# A nanobody interface with Helicobacter CQA62_01850

The target was CQA62_01850, a UPF0763 family protein from Helicobacter. Its binding site spanned helices and loops, with acidic side chains alongside hydrophobic and aromatic ones.

Target sequence: MLDLTQSVASGLLKQIDSKTLSIKFTEGSLSEDKPCFVCDEENHEYVILSAHLLQQILQNMKQAQEERFAMSLEKDIANLMPLDFDDVLSVAKQKLEELNLDIAQVDTQLLAKTIKQEYPNLFFNFDDYLRRHND

Starting nanobody sequence: EVQLVESGGGLVQPGGSLTLSCAASGFTSSIGLMIWYRQAPGKKRELVAFIYRRGYTLYMDSVKGRFTISRDNAKNSVYLQMNSLRAEDTAVYYCAAYDKAIRELSWGQGTLVTVSS

Modelled complex:
């Protein structure tokens, strides 16, 4: 994980010609694991990242998004009282794939309700259970 | 054949506590959903609490904060800790569990909880 409390490199960025840039470090140097913060002559700020660090950041962001989606979906499904939690999750995954939906855009509460409407037999129905065992 | 056996019911004073237990046997796969519900004399059965194998819990509003459901997945057992008991909690308490192999809920014979002075 990127730790911005560690010493990081900084420098001044200068365009030498159309194909050449220079960086004069004011602190540190380029690193595989730390960003370098640079400012150009017009006070525009840039960050230089190794490809390794960028890939690590993007992977962590993807994982965090997937974890947040899973937790939200699980909560919304649980609130509708599935008989088997994993069966309903499997239906949700299939529906997301069929609709090619981006999990960043999915309303998990609406998805859970839609699944219940389409597959009511996958959810606990206390009135139906009482009818089968009391009458 | 699946079986659920409730225990721990009895007579308790208002404000007292009881722990109910339910042991499930005869299931061929892990039990996902386990439920406590109750029926007071002359009333409809009502859901009290449920718990999933993953630990998600839900409670009806009248018991929230007073009752705690828990489970031991290794023993296929579910527990209901009842605190601050009231006269209106008097009921037969039933445990139920979902059997995925036959896609049916099974329930036990119940255990009586009486809350009176």
């Amino acid at each position: 994980m990127l730790d911005l409390t560690q010493s990081v490199a900084s420098g001044l960025l200068k365009q030498i010609d159309s194909k050449t840039l220079s960086i004069k470090f004011t602190e540190g140097s380029l690193s595989e694991d730390k960003p370098c913060f640079v400012c150009d002559e017009e006070n525009h700020e840039y960050v230089i990242l190794s490809a390794h660090l960028l890939q690590q950041i993007l992977q962590n962001m993807k994982q965090a998004q997937e974890e947040r989606f899973a937790m939200s979906l699980e909560k919304d499904i649980a609130n509708l009282m599935p008989l088997d939690f994993d069966d309903v999750l499997s239906v949700a995954k299939q529906k997301l794939e069929e609709l090619n939906l981006d999990i960043a855009q999915v309303d998990t509460q609406l998805l859970a309700k839609t699944i219940k409407q389409e597959y009511p037999n996958l959810f606990f129905n206390f009135d139906d259970y009482l009818r089968r065992h009391n009458d | 054949e699946v079986q659920l056996v409730e225990s721990g019911g009895g007579l308790v004073q208002p404000g007292g506590s009881l722990t109910l237990s339910c042991a499930a046997s005869g299931f061929t796969s892990s039990i996902g959903l386990m439920i406590w519900y109750r029926q007071a004399p002359g009333k409809k059965r009502e859901l009290v609490a449920f718990i999933y194998r993953r630990g998600y819990t839900l409670y009806m509003d009248s018991v929230k904060g007073r009752f705690t459901i828990s489970r031991d997945n290794a023993k296929n057992s579910v527990y209901l800790q009842m605190n601050s008991l009231r006269a209106e909690d008097t009921a037969v308490y039933y445990c139920a569990a979902y059997d995925k192999a036959i896609r049916e809920l099974s329930w036990g014979q119940g255990t009586l909880v009486t809350v009176s002075s």

Residues are numbered sequentially along each chain, not by an antibody scheme. All structures were modelled, and the effects on binding were computed from them rather than measured. Each step changed the reference, meaning the best design up to that point.

## The CDRs and the acidic patch

In the presence of Leu33→Phe in CDR1 and Tyr98→Lys in CDR3, predicted binding appeared essentially unaffected. Phe33 kept leucine's contact with target Leu83 and also reached Phe124. Lys98 only grazed target Leu83, whereas tyrosine had rested against Leu83 and Asp84, and binder Lys100 lost its salt bridges to target Asp84 and Asp87. Gains and losses may have cancelled, and the start remained the reference.

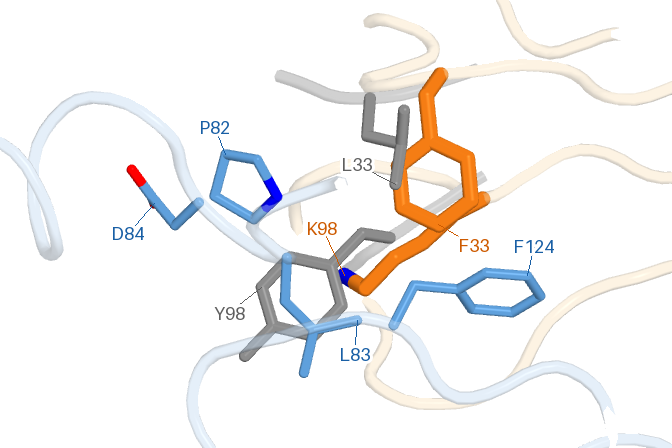
Leu33→Phe and Tyr98→Lys, with old side chains in gray, new ones in orange, and target Leu83, Asp84 and Phe124 in blue. Here and below, any dashes link polar atoms that lie close in one sampled model; the discussion ignores those that don't recur across predictions.

The variant combining Arg54→Met, Tyr56→Thr and Leu58→His in CDR2 with Tyr98→Asn was expected to bind far more weakly than the reference. Arg54 had formed salt bridges with target Glu74 and Asp86, Tyr56 had hydrogen-bonded to Glu74, and Leu58 had touched Asn79. Losing a positive charge and aromatic surface plausibly hurt, but the discarded variant could not be placed reliably on the target.

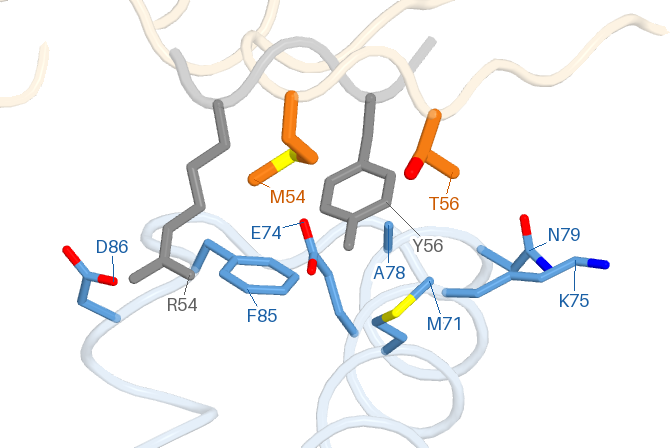
Tyr56→Thr and Arg54→Met near target Glu74, Ala78, Phe85 and Asp86.

The computed outcome of Tyr52→Thr in CDR2 was a gain in binding. Tyrosine had covered target Ala78, Met81 and Pro82 and hydrogen-bonded to the Pro82 backbone; threonine kept only the packing against Pro82. However, binder Leu33 gained contact with target Met81 and a backbone hydrogen bond with Leu83, while binder Arg53 paired with target Asp84. The smaller residue perhaps let its neighbours settle closer. Thr52 was carried forward.

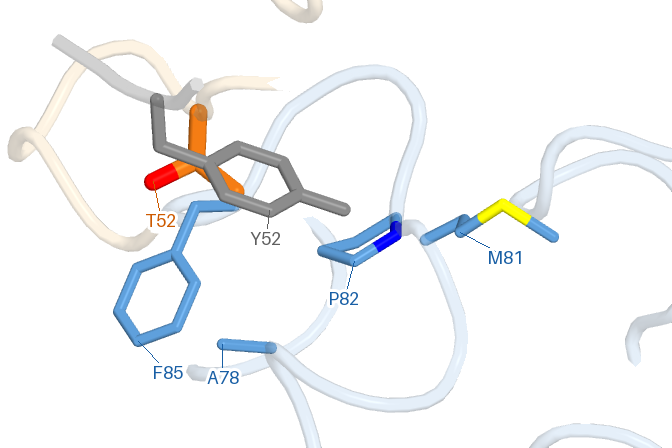
Tyr52→Thr beside target Ala78, Met81, Pro82 and Phe85.

Modelling suggested that, upon Arg54→Tyr and Tyr98→His, the binder lost much of its affinity. Neutral tyrosine could not replace arginine's salt bridges to target Glu74 and Asp86, and histidine offered less surface for target Leu83. Either might have mattered, as no trustworthy pose emerged. Both were dropped.

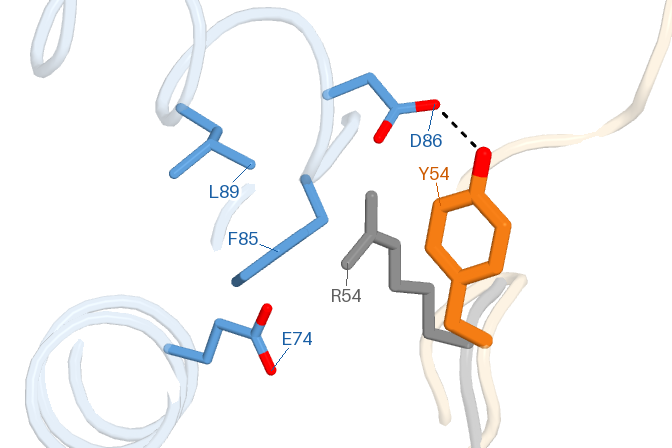
Arg54→Tyr among target Glu74, Phe85, Asp86 and Leu89.

## The aromatic patch and the CDR2 edge

The Leu105→Arg variant, changed in CDR3, was predicted to be a far weaker binder than the reference. Leucine had nestled against target Leu83, Phe124 and Tyr129. Arginine retained only Tyr129 and brought its positive charge close to target Arg132, suggesting repulsion. It was not kept.

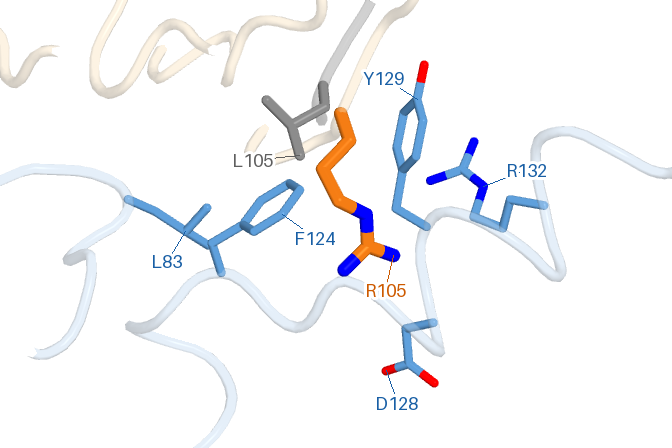
Leu105→Arg near target Leu83, Phe124, Tyr129 and Arg132.

Leu58→Lys with Leu105→Trp rendered the binder more potent in the predictions. Tryptophan met the same target residues as leucine, possibly covering them more fully, while position 58 only brushed target Asn79 before and after. Binder Arg45 also gained a hydrogen bond to target Asn134. The pair entered the reference, their separate contributions unknown.

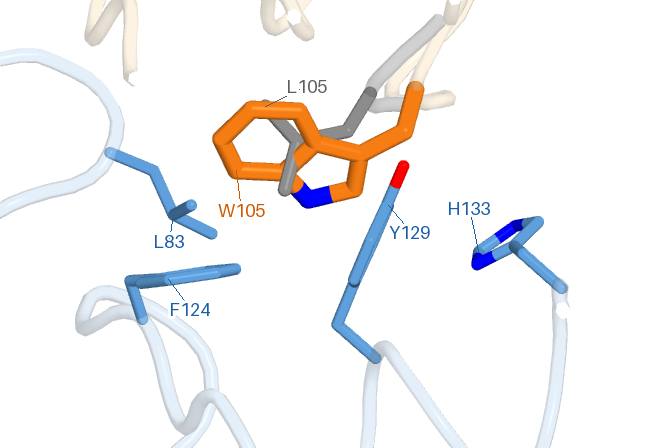
Leu105→Trp with target Leu83, Phe124, Tyr129 and His133.

With Arg53→Lys, Tyr56→His, Lys58→Thr and Trp105→Ser present, modelled binding appeared enhanced. Lys53 preserved the salt bridges to target Asp84 and Asp86. His56 hydrogen-bonded to target Glu74 and lay against Ala78 and Phe85, while Thr58 took over from Tyr56 in hydrogen-bonding to target Asn79.

Ser105 touched only target Tyr129, as Arg105 had, hinting that arginine's problem was its charge more than the lost packing. All four changes were carried forward, though none could be credited alone.

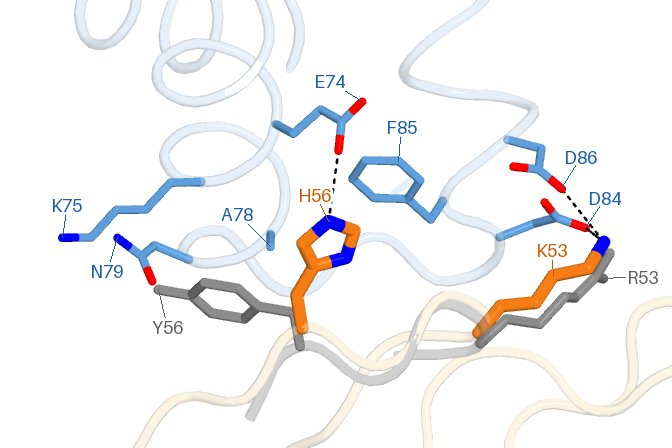
Tyr56→His and Arg53→Lys facing target Glu74, Ala78, Asp84, Phe85 and Asp86.

## Around target Met81, Leu83 and Asp84

The Ile35→Trp variant, changed in CDR1, was expected to bind more weakly than the reference. Both side chains contacted target Met81 and Phe124, but with tryptophan, binder Ala96 and Ser105 lost target Tyr129, and binder Arg45 lost its hydrogen bond. The bulky ring may have nudged the surfaces apart, and isoleucine stayed.

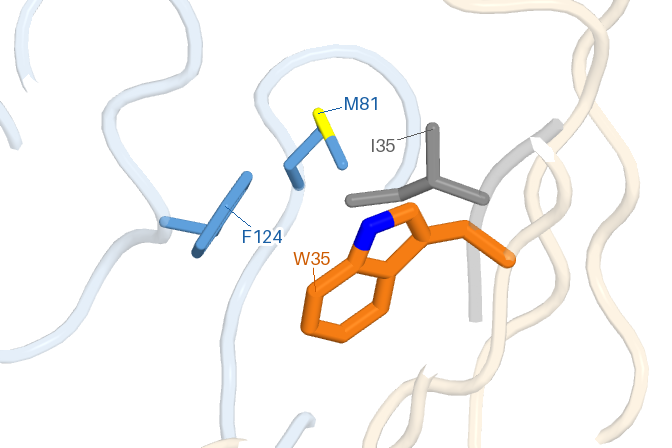
Ile35→Trp beside target Met81 and Phe124.

The predicted result of Leu33→Ser, Ile35→Ala, Lys53→Arg and His56→Tyr was a loss of binding. Ser33 hydrogen-bonded to the target backbone at Pro82 and Leu83 but gave up leucine's contacts with Met81 and Phe124. Ala35 and Arg53 had no lasting partners, while Tyr56 kept the bond to target Glu74. Thinner hydrophobic packing and the lost salt bridges at position 53 were plausible causes. The reference stood.

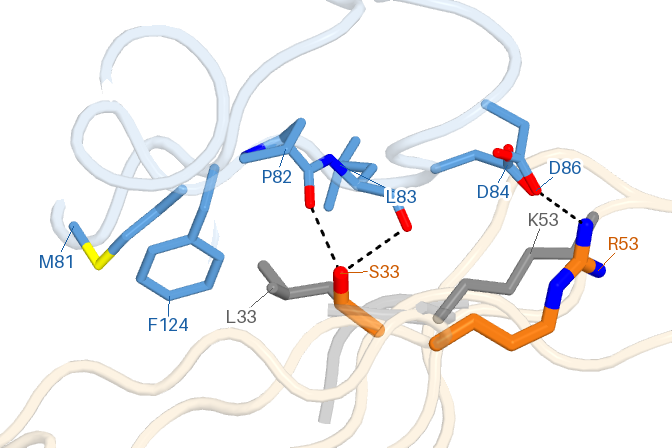
Leu33→Ser and Lys53→Arg with target Met81, Pro82, Leu83, Asp84 and Asp86.

Upon Ser29→Phe, Gly32→Pro, Ile35→Ala and His56→Tyr, modelling indicated a steep fall in affinity. Ser29 had made no persistent contact, and Gly32 had only skimmed target Leu83. Proline might have strained CDR1 while alanine removed packing, but without a dependable bound structure the cause stayed open. None was retained.

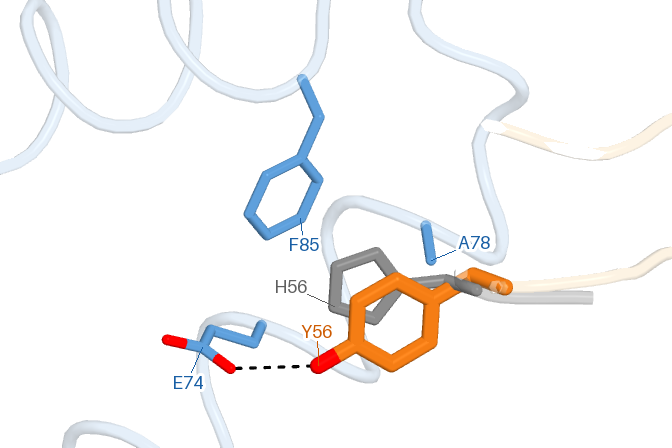
His56→Tyr near target Glu74, Ala78 and Phe85.

Built from the same reference, the variant with Gly32→Phe and Lys100→Arg was computed to be much the weaker binder and was set aside. In CDR3, Lys100 had formed salt bridges with target Asp84 and Asp87. Arginine kept that charge in a different shape, and phenylalanine might have crowded target Leu83, but the new contacts were too uncertain to read.

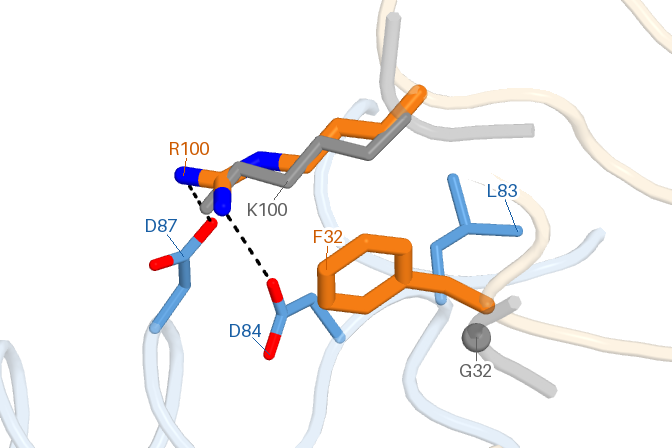
Lys100→Arg and Gly32→Phe beside target Leu83, Asp84 and Asp87.

Ile35→Glu with Lys100→Arg was predicted to leave the binder far less potent. Glutamate put a charge where isoleucine had met the nonpolar target residues Met81 and Phe124, probably a costly place to bury one. Still, no reliable pose was found, and Arg100 could have contributed here as in the previous step. Neither was adopted.

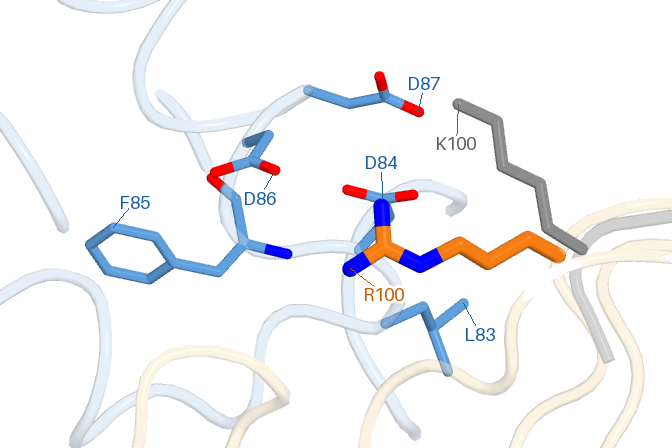
Lys100→Arg near target Asp84 and Asp87, with the variant laid onto the earlier design's pose.

In the presence of Tyr98→Trp, computed binding appeared about the same. Tryptophan maintained the contact with target Leu83 and extended to Asp84, but the extra surface brought no clear benefit, so tyrosine remained.

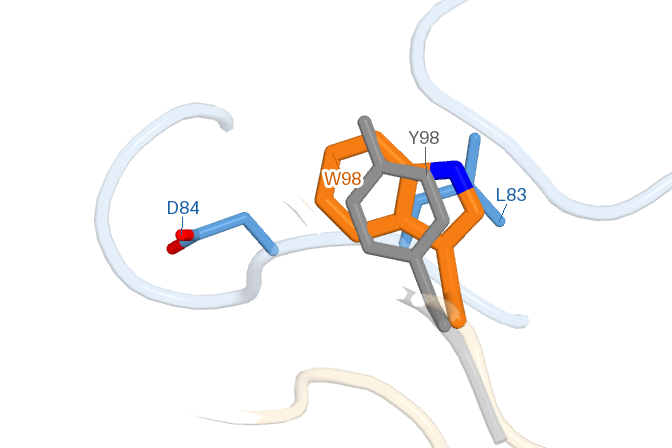
Tyr98→Trp next to target Leu83 and Asp84.

## CDR2 and target Phe85

The variant carrying Ile35→Ala, Arg54→Tyr, His56→Tyr and Ser105→Leu was expected to bind far more weakly than the reference. Arg54 had leaned on target Phe85 and paired with Asp86; the variant's own contacts could not be established. Since Tyr56 and Leu105 had both served in earlier references, suspicion fell mainly on positions 35 and 54. The set was discarded.

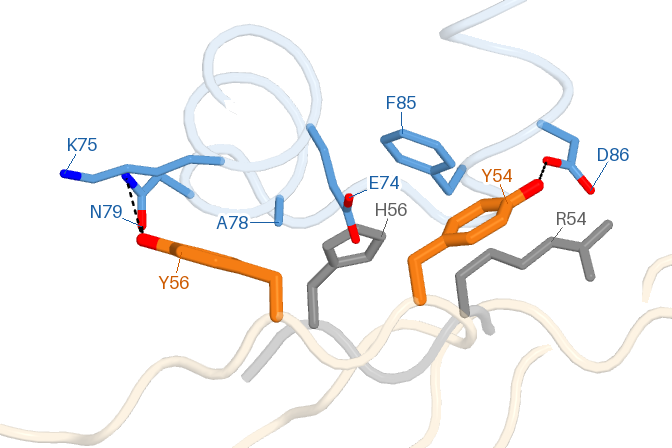
His56→Tyr and Arg54→Tyr near target Glu74, Ala78, Phe85 and Asp86.

The modelled outcome of Thr52→Leu was a large loss of binding. Threonine by now touched target Ala78, Pro82 and Phe85, whereas leucine missed Phe85. Binder Leu33 also lost target Pro82, and binder Lys53 its salt bridge to target Asp84. Like tyrosine, leucine was perhaps too large for close seating, so Thr52 stayed.

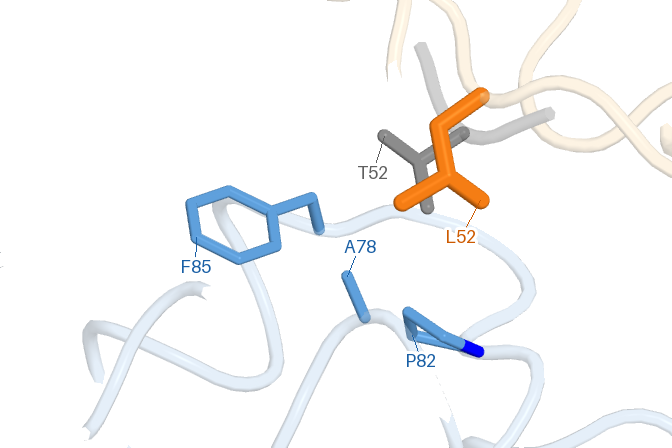
Thr52→Leu among target Ala78, Pro82 and Phe85.

Modelling suggested that, upon His56→Val, the binder roughly retained its affinity. Valine rested against target Glu74 and Ala78, without histidine's hydrogen bond or Phe85 contact. Binder Arg54 gained a salt bridge to target Glu74, which may have compensated. The reference kept histidine.

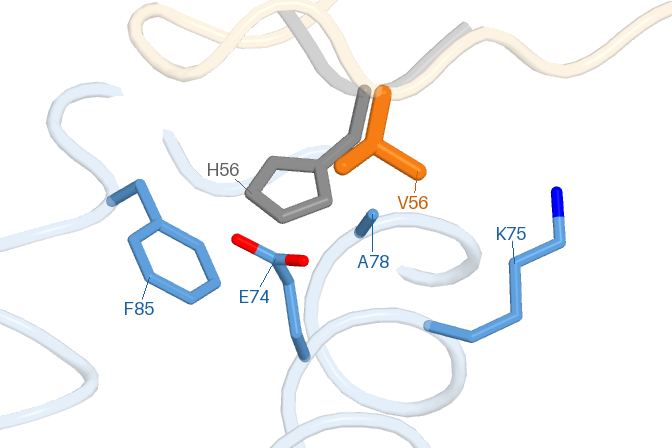
His56→Val beside target Glu74, Lys75, Ala78 and Phe85.

## The interface as a whole

The best design came from the seventh step and was predicted to bind far better than the start. It carried Tyr52→Thr, Arg53→Lys, Tyr56→His, Leu58→Thr and Leu105→Ser.

Final sequence: EVQLVESGGGLVQPGGSLTLSCAASGFTSSIGLMIWYRQAPGKKRELVAFITKRGHTTYMDSVKGRFTISRDNAKNSVYLQMNSLRAEDTAVYYCAAYDKAIRESSWGQGTLVTVSS

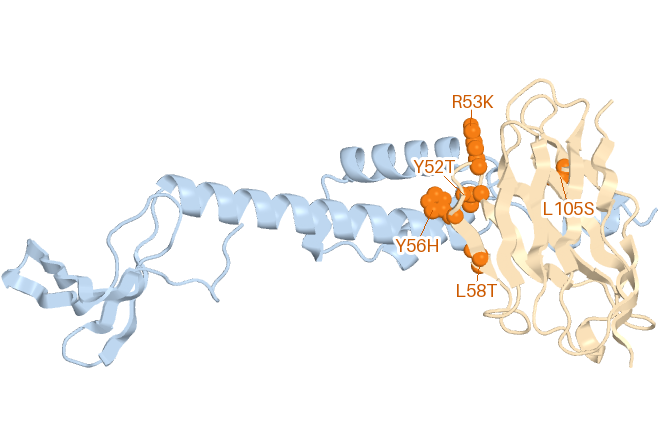
The final complex, with the target pale blue, the binder pale orange and side chains that differ from the start as orange spheres.

The predictions favored medium-sized hydrophobic side chains at binder positions 33 and 35, against target Met81 and Phe124, and a compact threonine at 52. Around these, the best design placed positive charges at 53, 54 and 100 to meet target Asp84, Asp86 and Asp87, and an aromatic ring at 98 on target Leu83. The binder's framework residues Tyr37, Arg45 and Trp107, never varied, covered the target from Phe126 to Asn134.

Binder positions 56 and 105 were more permissive: histidine or valine served at the former, and leucine, tryptophan or serine at the latter. The predictions argued against extra bulk at 35 or 52 and against a positive charge at 105, near target Arg132. Less certainly, because those changes came in groups, they also disfavored shrinking or charging Ile35, replacing Gly32 or Lys100, and removing the charge of Arg54.